# ERCC4 Domain-Containing Protein and a Nanobody: Mutations Worked Through One by One

The target is the ERCC4 domain-containing protein from *Staphylothermus marinus*.

Target sequence: MGFCDYIVSVDEYFVGVERKTPSDFANSVIDNRVFNQAYMLSIIFPRSYILIEGFMFEAQAFSNFPRRAYIGALVSLSLKTAPHGQRGSVSIISVETKSDVITFLELLNKQLEEKDFTNL

Parent sequence, a nanobody numbered sequentially along its chain: QVQLQESGGGLVQAGDSLRLSCTTSGSLSSLIFMGWFRQAPGEEREFGASIFSNGRIEYADSVKGRFTISRDNAKNTVYLQMNSLKAEDTAVYYCAAFTPGAKNKYSPQSYWGQGTQVTVSS

The structures and the binding outcomes described here are all computed; none has been measured.

## F52L/E58D/S107N/P108H

What happens when two CDR2 residues and two neighbouring CDR3 residues change together? This candidate is predicted to impair binding, and the parent sequence stays. In the parent, Phe52 lies against target Phe14, Ile44 and Phe45, Glu58 against target Ile43, and Pro108 against target Tyr6 and Ile7; Ser107 makes only slight contact. The candidate has no dependable modelled pose, so its new contacts are unknown. Trading Phe52 and Pro108 for a smaller and a more polar side chain may cost nonpolar contact, but the four mutations cannot be separated.

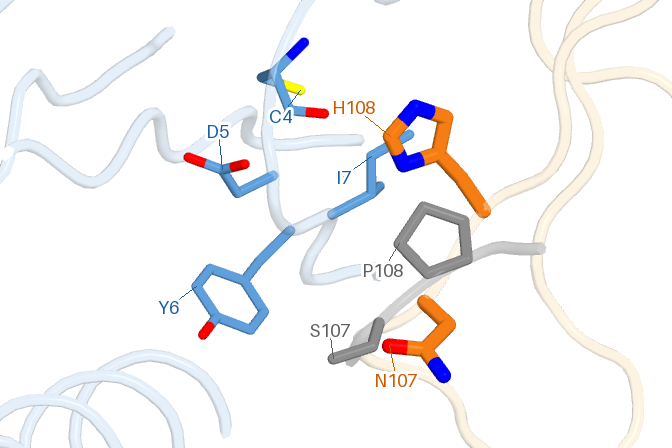
P108H and S107N near target Cys4, Asp5, Tyr6 and Ile7, with the old side chains gray, the new ones orange and the target's residues blue. Here and below, any dashes link polar atoms that lie close in one sampled model; the text goes by what most predictions agree on, which may be fewer bonds.

## N54Y

Asn54, in CDR2, uses its side chain to hydrogen-bond to the backbone of target Glu12. Could a tyrosine do better there? The mutation N54Y is predicted to be very harmful, so the parent sequence is kept. The model does not settle on a pose for Tyr54, which leaves the cause open. One plausible reason is that tyrosine is much bulkier than asparagine and lacks the amide group that serves the parent here.

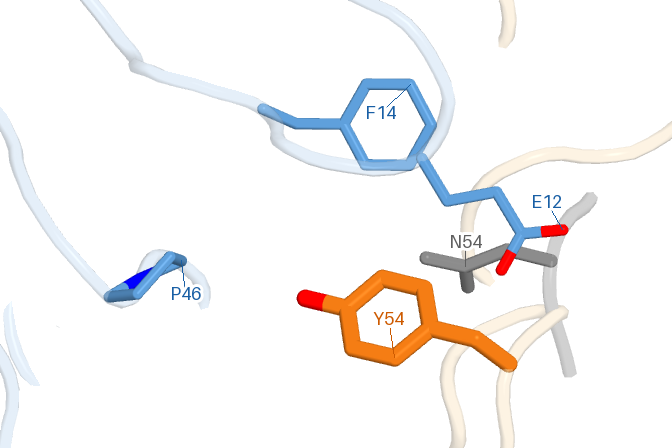
N54Y, with target Glu12, Phe14 and Pro46.

## E58W

Glu58 sits in CDR2 against target Ile43, a nonpolar residue. Does a large aromatic side chain suit that spot? A large predicted loss follows from E58W, and the parent sequence remains unchanged. Tryptophan is nonpolar enough to match isoleucine, so polarity does not explain the result. Its size may, since it is far larger than glutamate, though without a reliable pose this remains a guess.

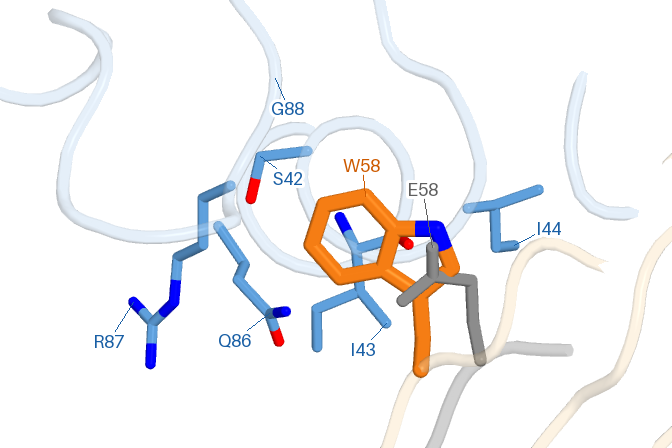
E58W, with target Ser42, Ile43, Ile44, Gln86, Arg87 and Gly88.

## S53Y/Y59R/K105M/Y106V

Three of these positions, Ser53 and Tyr59 in CDR2 and Lys105 in CDR3, make only slight contact with the target. The fourth, Tyr106 in CDR3, is a major contact. What is the combined effect? The candidate is expected to reduce affinity severely, and it is set aside. In the parent, Tyr106 packs against target Tyr6, Val8, Leu105, Glu106 and Asn109, and its backbone pairs with that of target Ile7. Valine is smaller and has no aromatic ring, so it probably covers less of this surface. No trustworthy pose confirms that, and the other three mutations may share the blame.

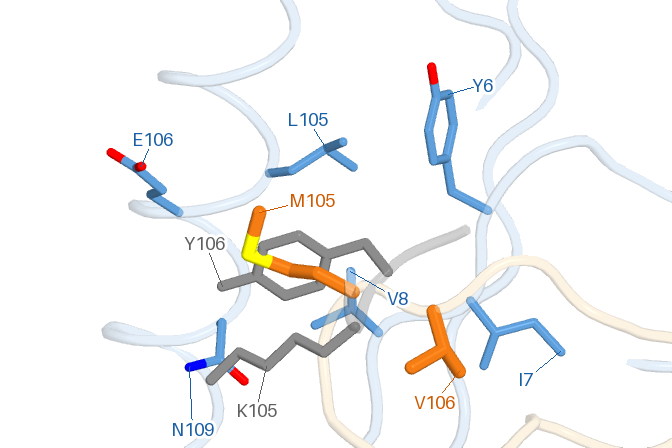
Y106V and K105M, with target Tyr6, Ile7, Val8, Leu105, Glu106 and Asn109.

## E58A

What if position 58 becomes small and uncharged instead? E58A brings a predicted gain, and the candidate becomes the new parent sequence. Ala58 still touches target Ile43, as Glu58 did. Nearby, framework residue Asp61 gains packing on target Tyr39 and a hydrogen bond to it from its own backbone. A likely reason is that alanine rests against isoleucine without holding a charge beside a nonpolar side chain.

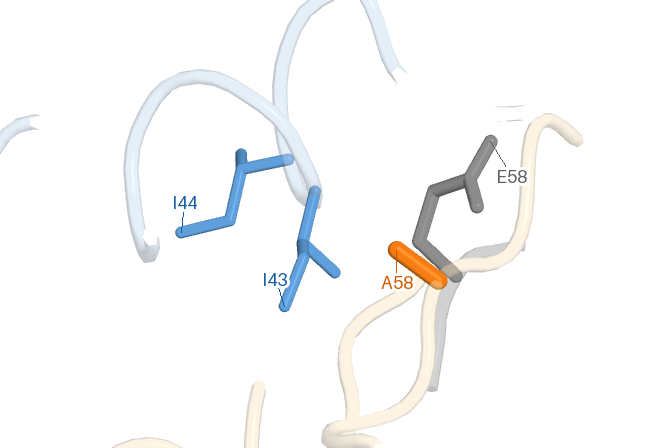
E58A, with target Ile43 and Ile44.

## F33L/P100Y/Y106F/S107A

Now one CDR1 residue and three CDR3 residues change in the E58A background. Do they help as a set? They are predicted to improve binding, and all four are carried forward in a new parent sequence. Leu33 keeps its contact with target Phe3 but gives up the one Phe33 had with target Ile44. Tyr100 makes slight contact with target Ser9 and Phe14, where Pro100 had no steady contact. Phe106 keeps the contacts of Tyr106 and regains target Glu106, while Ala107 now packs on target Tyr6.

Contacts also appear from unchanged residues: Phe47 on target Phe3, Phe98 on target Ile7 and Trp112 on target Gly2. This broader nonpolar contact may account for the gain, which belongs to the set and to no single mutation.

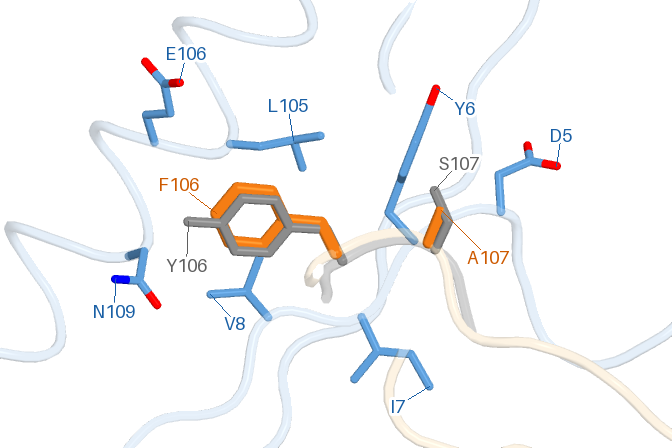
Y106F and S107A, with target Asp5, Tyr6, Ile7, Val8, Leu105, Glu106 and Asn109.

## G35R/F52L/N54H/Y59V

How does the improved parent respond to one mutation in CDR1 and three in CDR2? Badly: a large predicted loss, and none of the four is kept. Arg35 packs on target Phe3, which Gly35 hardly reached, and Val59 changes little. Leu52, however, keeps only target Phe14 and loses Ile44 and Phe45, while His54 no longer makes the hydrogen bond to the backbone of target Glu12. Phe47, Phe98 and Trp112 each lose a contact as well. The smaller Leu52 and the missing hydrogen bond are reasonable suspects, but the candidate does not isolate either.

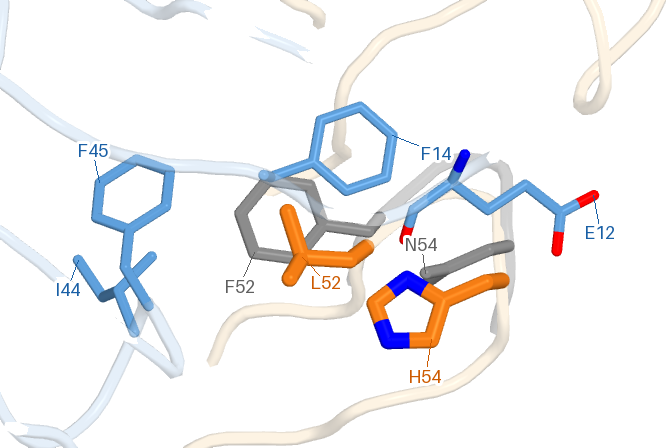
F52L and N54H, with target Glu12, Phe14, Ile44 and Phe45.

## I32F/F98V/Y100F/F106L

These four mutations exchange one nonpolar or aromatic side chain for another, in CDR1 and CDR3. Is that kind of similarity enough? The candidate is predicted to be far worse, and the parent sequence holds. Phe32 loses target Ile7, and Val98 retains target Phe3 but not Gly2 or Ile7. Leu106 keeps Val8 and Leu105 while losing Tyr6, Glu106, Asn109 and the backbone pairing with Ile7. Phe100 does gain packing on target Ile7 and Ser9. Side chains without an aromatic ring may be poor replacements at 98 and 106, though the effects are mixed together.

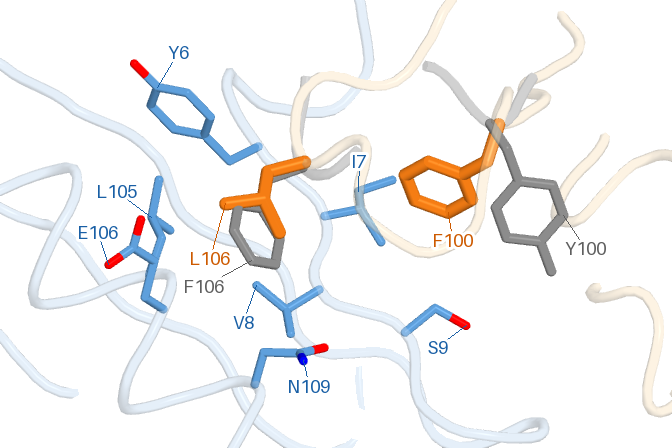
F106L and Y100F, with target Tyr6, Ile7, Val8, Ser9, Leu105, Glu106 and Asn109.

## G35F

Gly35 in CDR1 scarcely reaches target Phe3. Would a phenylalanine there add useful contact? G35F is predicted to be neutral, so the parent sequence is not replaced. Phe35 does pack on target Phe3, but Leu33 and Phe47 lose their contacts with that same residue, and Trp112 loses target Gly2. The large new ring seems to take over contact that its neighbours already supplied.

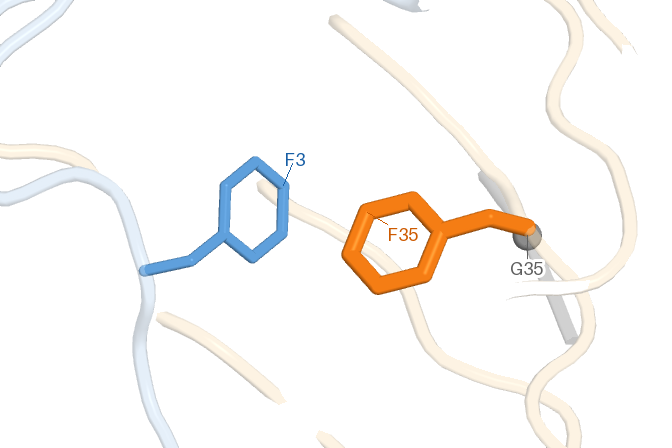
G35F, with target Phe3.

## L33Y/F52Y/S53N/A58V

What if two nonpolar contact residues become tyrosines, while Ser53 and Ala58 also change? This candidate is expected to reduce affinity greatly, and the parent sequence stays in place. There, Leu33 packs on target Phe3 and Phe52 on target Phe14, Ile44 and Phe45; Ser53 and Ala58 make lighter contacts. With no firm pose for the candidate, the contacts cannot explain the loss. Added polarity at 33 and 52, or added bulk at 58, could each contribute.

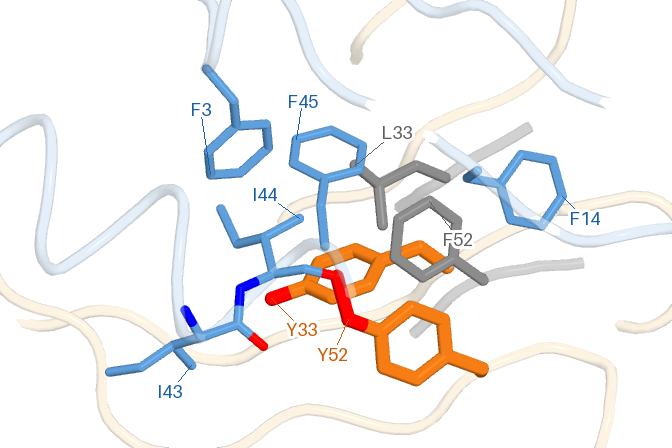
F52Y and L33Y, with target Phe3, Phe14, Ile43, Ile44 and Phe45.

## F106Y

Tyrosine at 106 arrived with the starting sequence and left as one of four mutations. Does restoring it alone matter? F106Y is predicted to be harmless but no improvement, so Phe106 remains. Both residues pack on target Tyr6, Val8, Leu105, Glu106 and Asn109, and both keep the backbone pairing with target Ile7. The shared aromatic ring appears to be what counts, as the extra hydroxyl finds no new contact. It also suggests that Y106F added little to the earlier four-mutation gain.

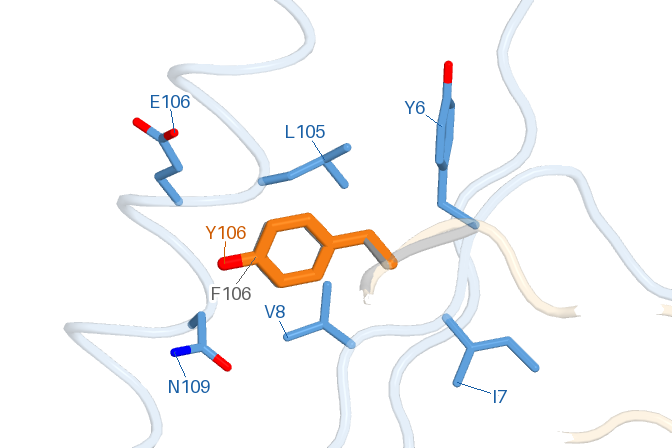
F106Y, with target Tyr6, Ile7, Val8, Leu105, Glu106 and Asn109.

## L33R

Leu33 in CDR1 packs on target Phe3. Can a long, positively charged side chain take its place? L33R is predicted to be severely harmful, and the parent sequence is retained. Arginine would bring a charge to a site where the parent makes nonpolar contact, a likely mismatch. The modelled pose is too uncertain to show where Arg33 goes.

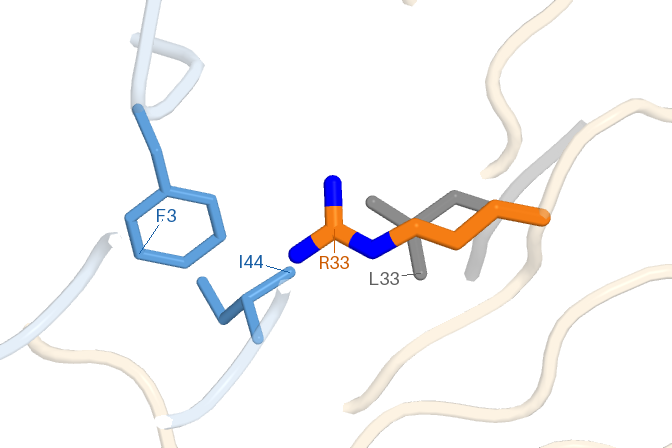
L33R, with target Phe3 and Ile44.

## I32Y

Next door in CDR1, Ile32 packs on target Ile7 and Phe14. What does a larger, aromatic residue do? I32Y is predicted to impair binding, and Ile32 is kept. Tyr32 still meets both target residues, and Asn54 even gains a hydrogen bond from its backbone to target Glu12. Against that, Phe98 loses target Ile7 and Trp112 loses target Gly2. The bulkier side chain may disturb its surroundings, although the direct contacts alone do not explain the loss.

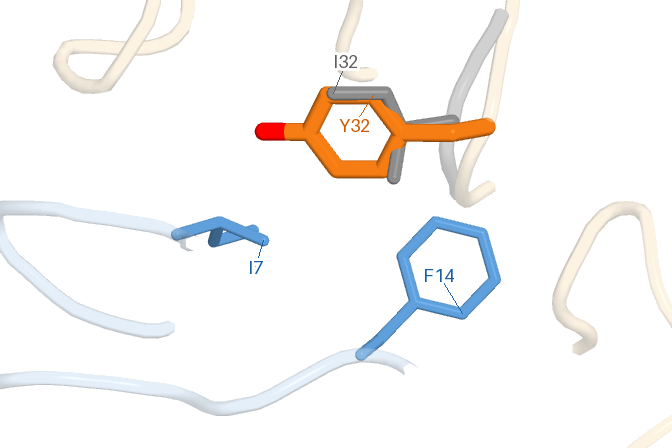
I32Y, with target Ile7 and Phe14.

## L33N/S50L/S53A/A107Q

Here polarity rises at 33 and 107 and falls at 50 and 53. Does the exchange pay? It is predicted to be strongly harmful, and the parent sequence is unchanged. Leu33 and Ser50 both pack on target Phe3 in the parent, Ala107 packs on target Tyr6, and Ser53 makes slight contact. Polar Asn33 and Gln107 may suit their nonpolar or aromatic partners less well, but the candidate lacks a reliable pose and its mutations cannot be told apart.

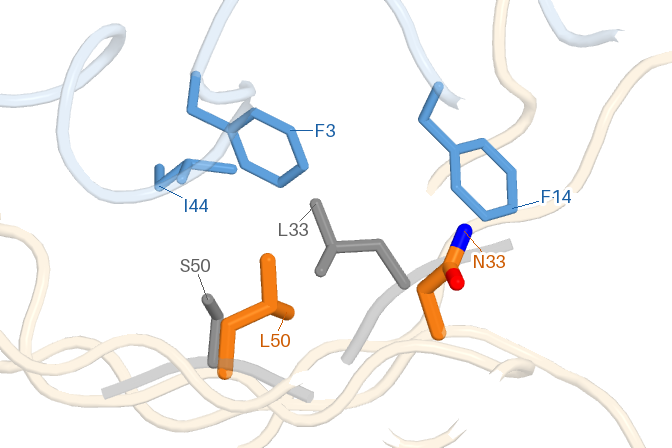
S50L and L33N, with target Phe3, Phe14 and Ile44.

## L33Q

Is a polar side chain without a charge tolerated at 33? L33Q brings a predicted loss, plain but not among the largest, and Leu33 stays. Gln33 gives up target Phe3 and touches Ile7 and Ile44 only slightly, while Ile32 and Phe98 both lose their contacts with target Ile7. Glutamine's polarity is a probable reason, since Leu33 offered a nonpolar surface to Phe3.

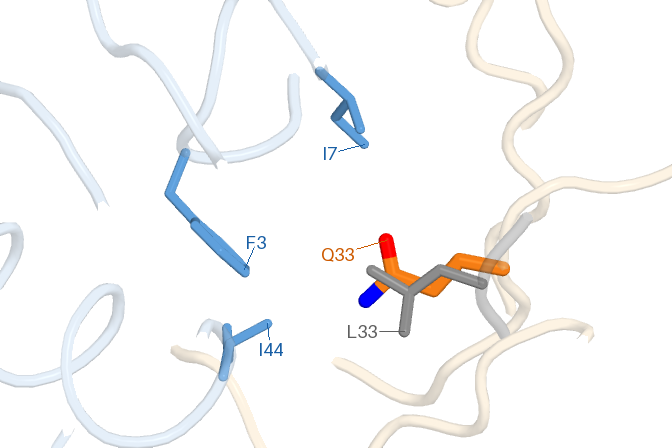
L33Q, with target Phe3, Ile7 and Ile44.

## L33P

Proline is nonpolar, like leucine. Is that sufficient at 33? L33P is expected to reduce affinity sharply, so the parent sequence stands. Pro33 keeps target Phe3 and even adds Ile7, yet Ile32 and Phe98 lose their own contacts with Ile7. Proline restricts the backbone, which may upset this part of CDR1 despite the retained contact.

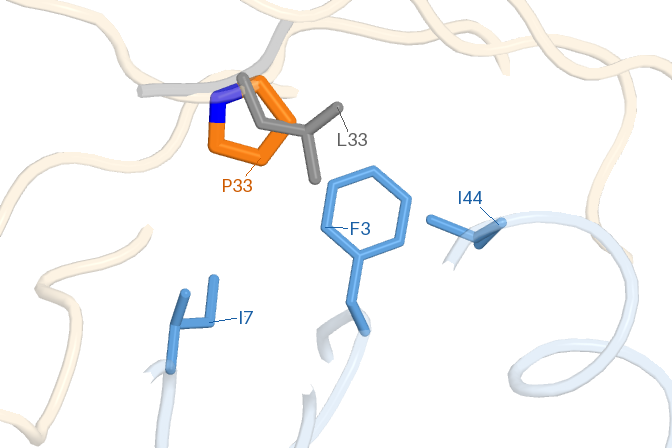
L33P, with target Phe3, Ile7 and Ile44.

## F98Y

Phe98 in CDR3 packs on target Gly2, Phe3 and Ile7. What changes if its ring gains a hydroxyl? F98Y gives a large predicted gain and becomes the new parent sequence. Tyr98 still packs on target Phe3 and now hydrogen-bonds through its side chain to that residue's backbone, although the contacts with Gly2 and Ile7 drop away. The added hydrogen bond, with the aromatic ring retained, is the likeliest reason.

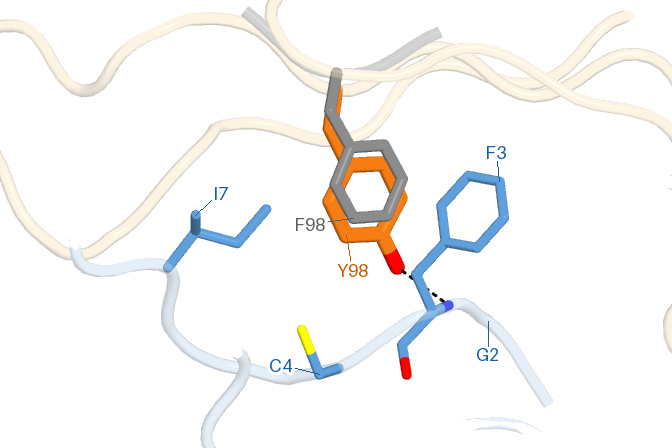
F98Y, with target Gly2, Phe3, Cys4 and Ile7.

## The Final Sequence

The best candidate overall is this last one, carrying F33L, E58A, F98Y, P100Y, Y106F and S107A relative to the starting sequence. It is predicted to bind far better than that start, with a confidently modelled interface.

Final sequence: QVQLQESGGGLVQAGDSLRLSCTTSGSLSSLILMGWFRQAPGEEREFGASIFSNGRIAYADSVKGRFTISRDNAKNTVYLQMNSLKAEDTAVYYCAAYTYGAKNKFAPQSYWGQGTQVTVSS

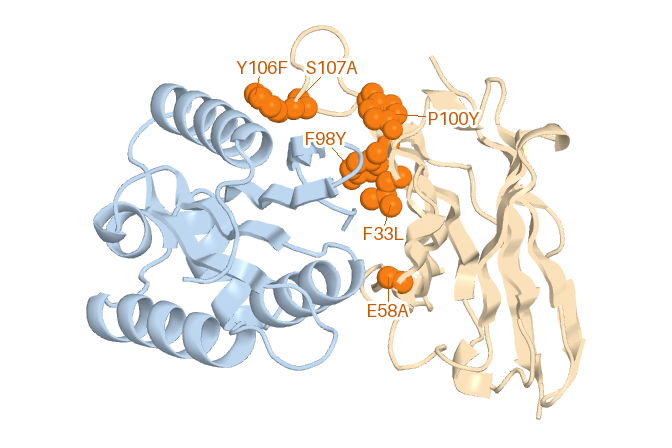
The whole final complex, with the target pale blue, the binder pale orange and the side chains that differ from the start shown as orange spheres.

## What This Target Wants from a Binder

The predictions favor a largely nonpolar and aromatic surface fixed by a few well-placed hydrogen bonds. At 98, tyrosine is the clearest choice: it packs on target Phe3 and bonds to its backbone. At 106, an aromatic ring is favored, and phenylalanine and tyrosine serve about equally; valine and leucine appear only in losing combinations.

Position 33 favors leucine against target Phe3. Arginine, glutamine and proline all fail there on their own, so both polarity and a constrained backbone are best avoided. Isoleucine is preferred to tyrosine at 32. Position 58 favors small, uncharged alanine over glutamate and especially over tryptophan. Asn54 is worth keeping for its side-chain bond to the backbone of target Glu12, and tyrosine there should be avoided.

Other advice is less certain. Phe52 covers target Phe14, Ile44 and Phe45, and every candidate that replaces it is predicted to lose, but always alongside other mutations. Ala107 and Tyr100 come from a winning set that was never fully separated. Filling position 35 with phenylalanine gains nothing, a reminder that a new contact helps little when it displaces existing ones.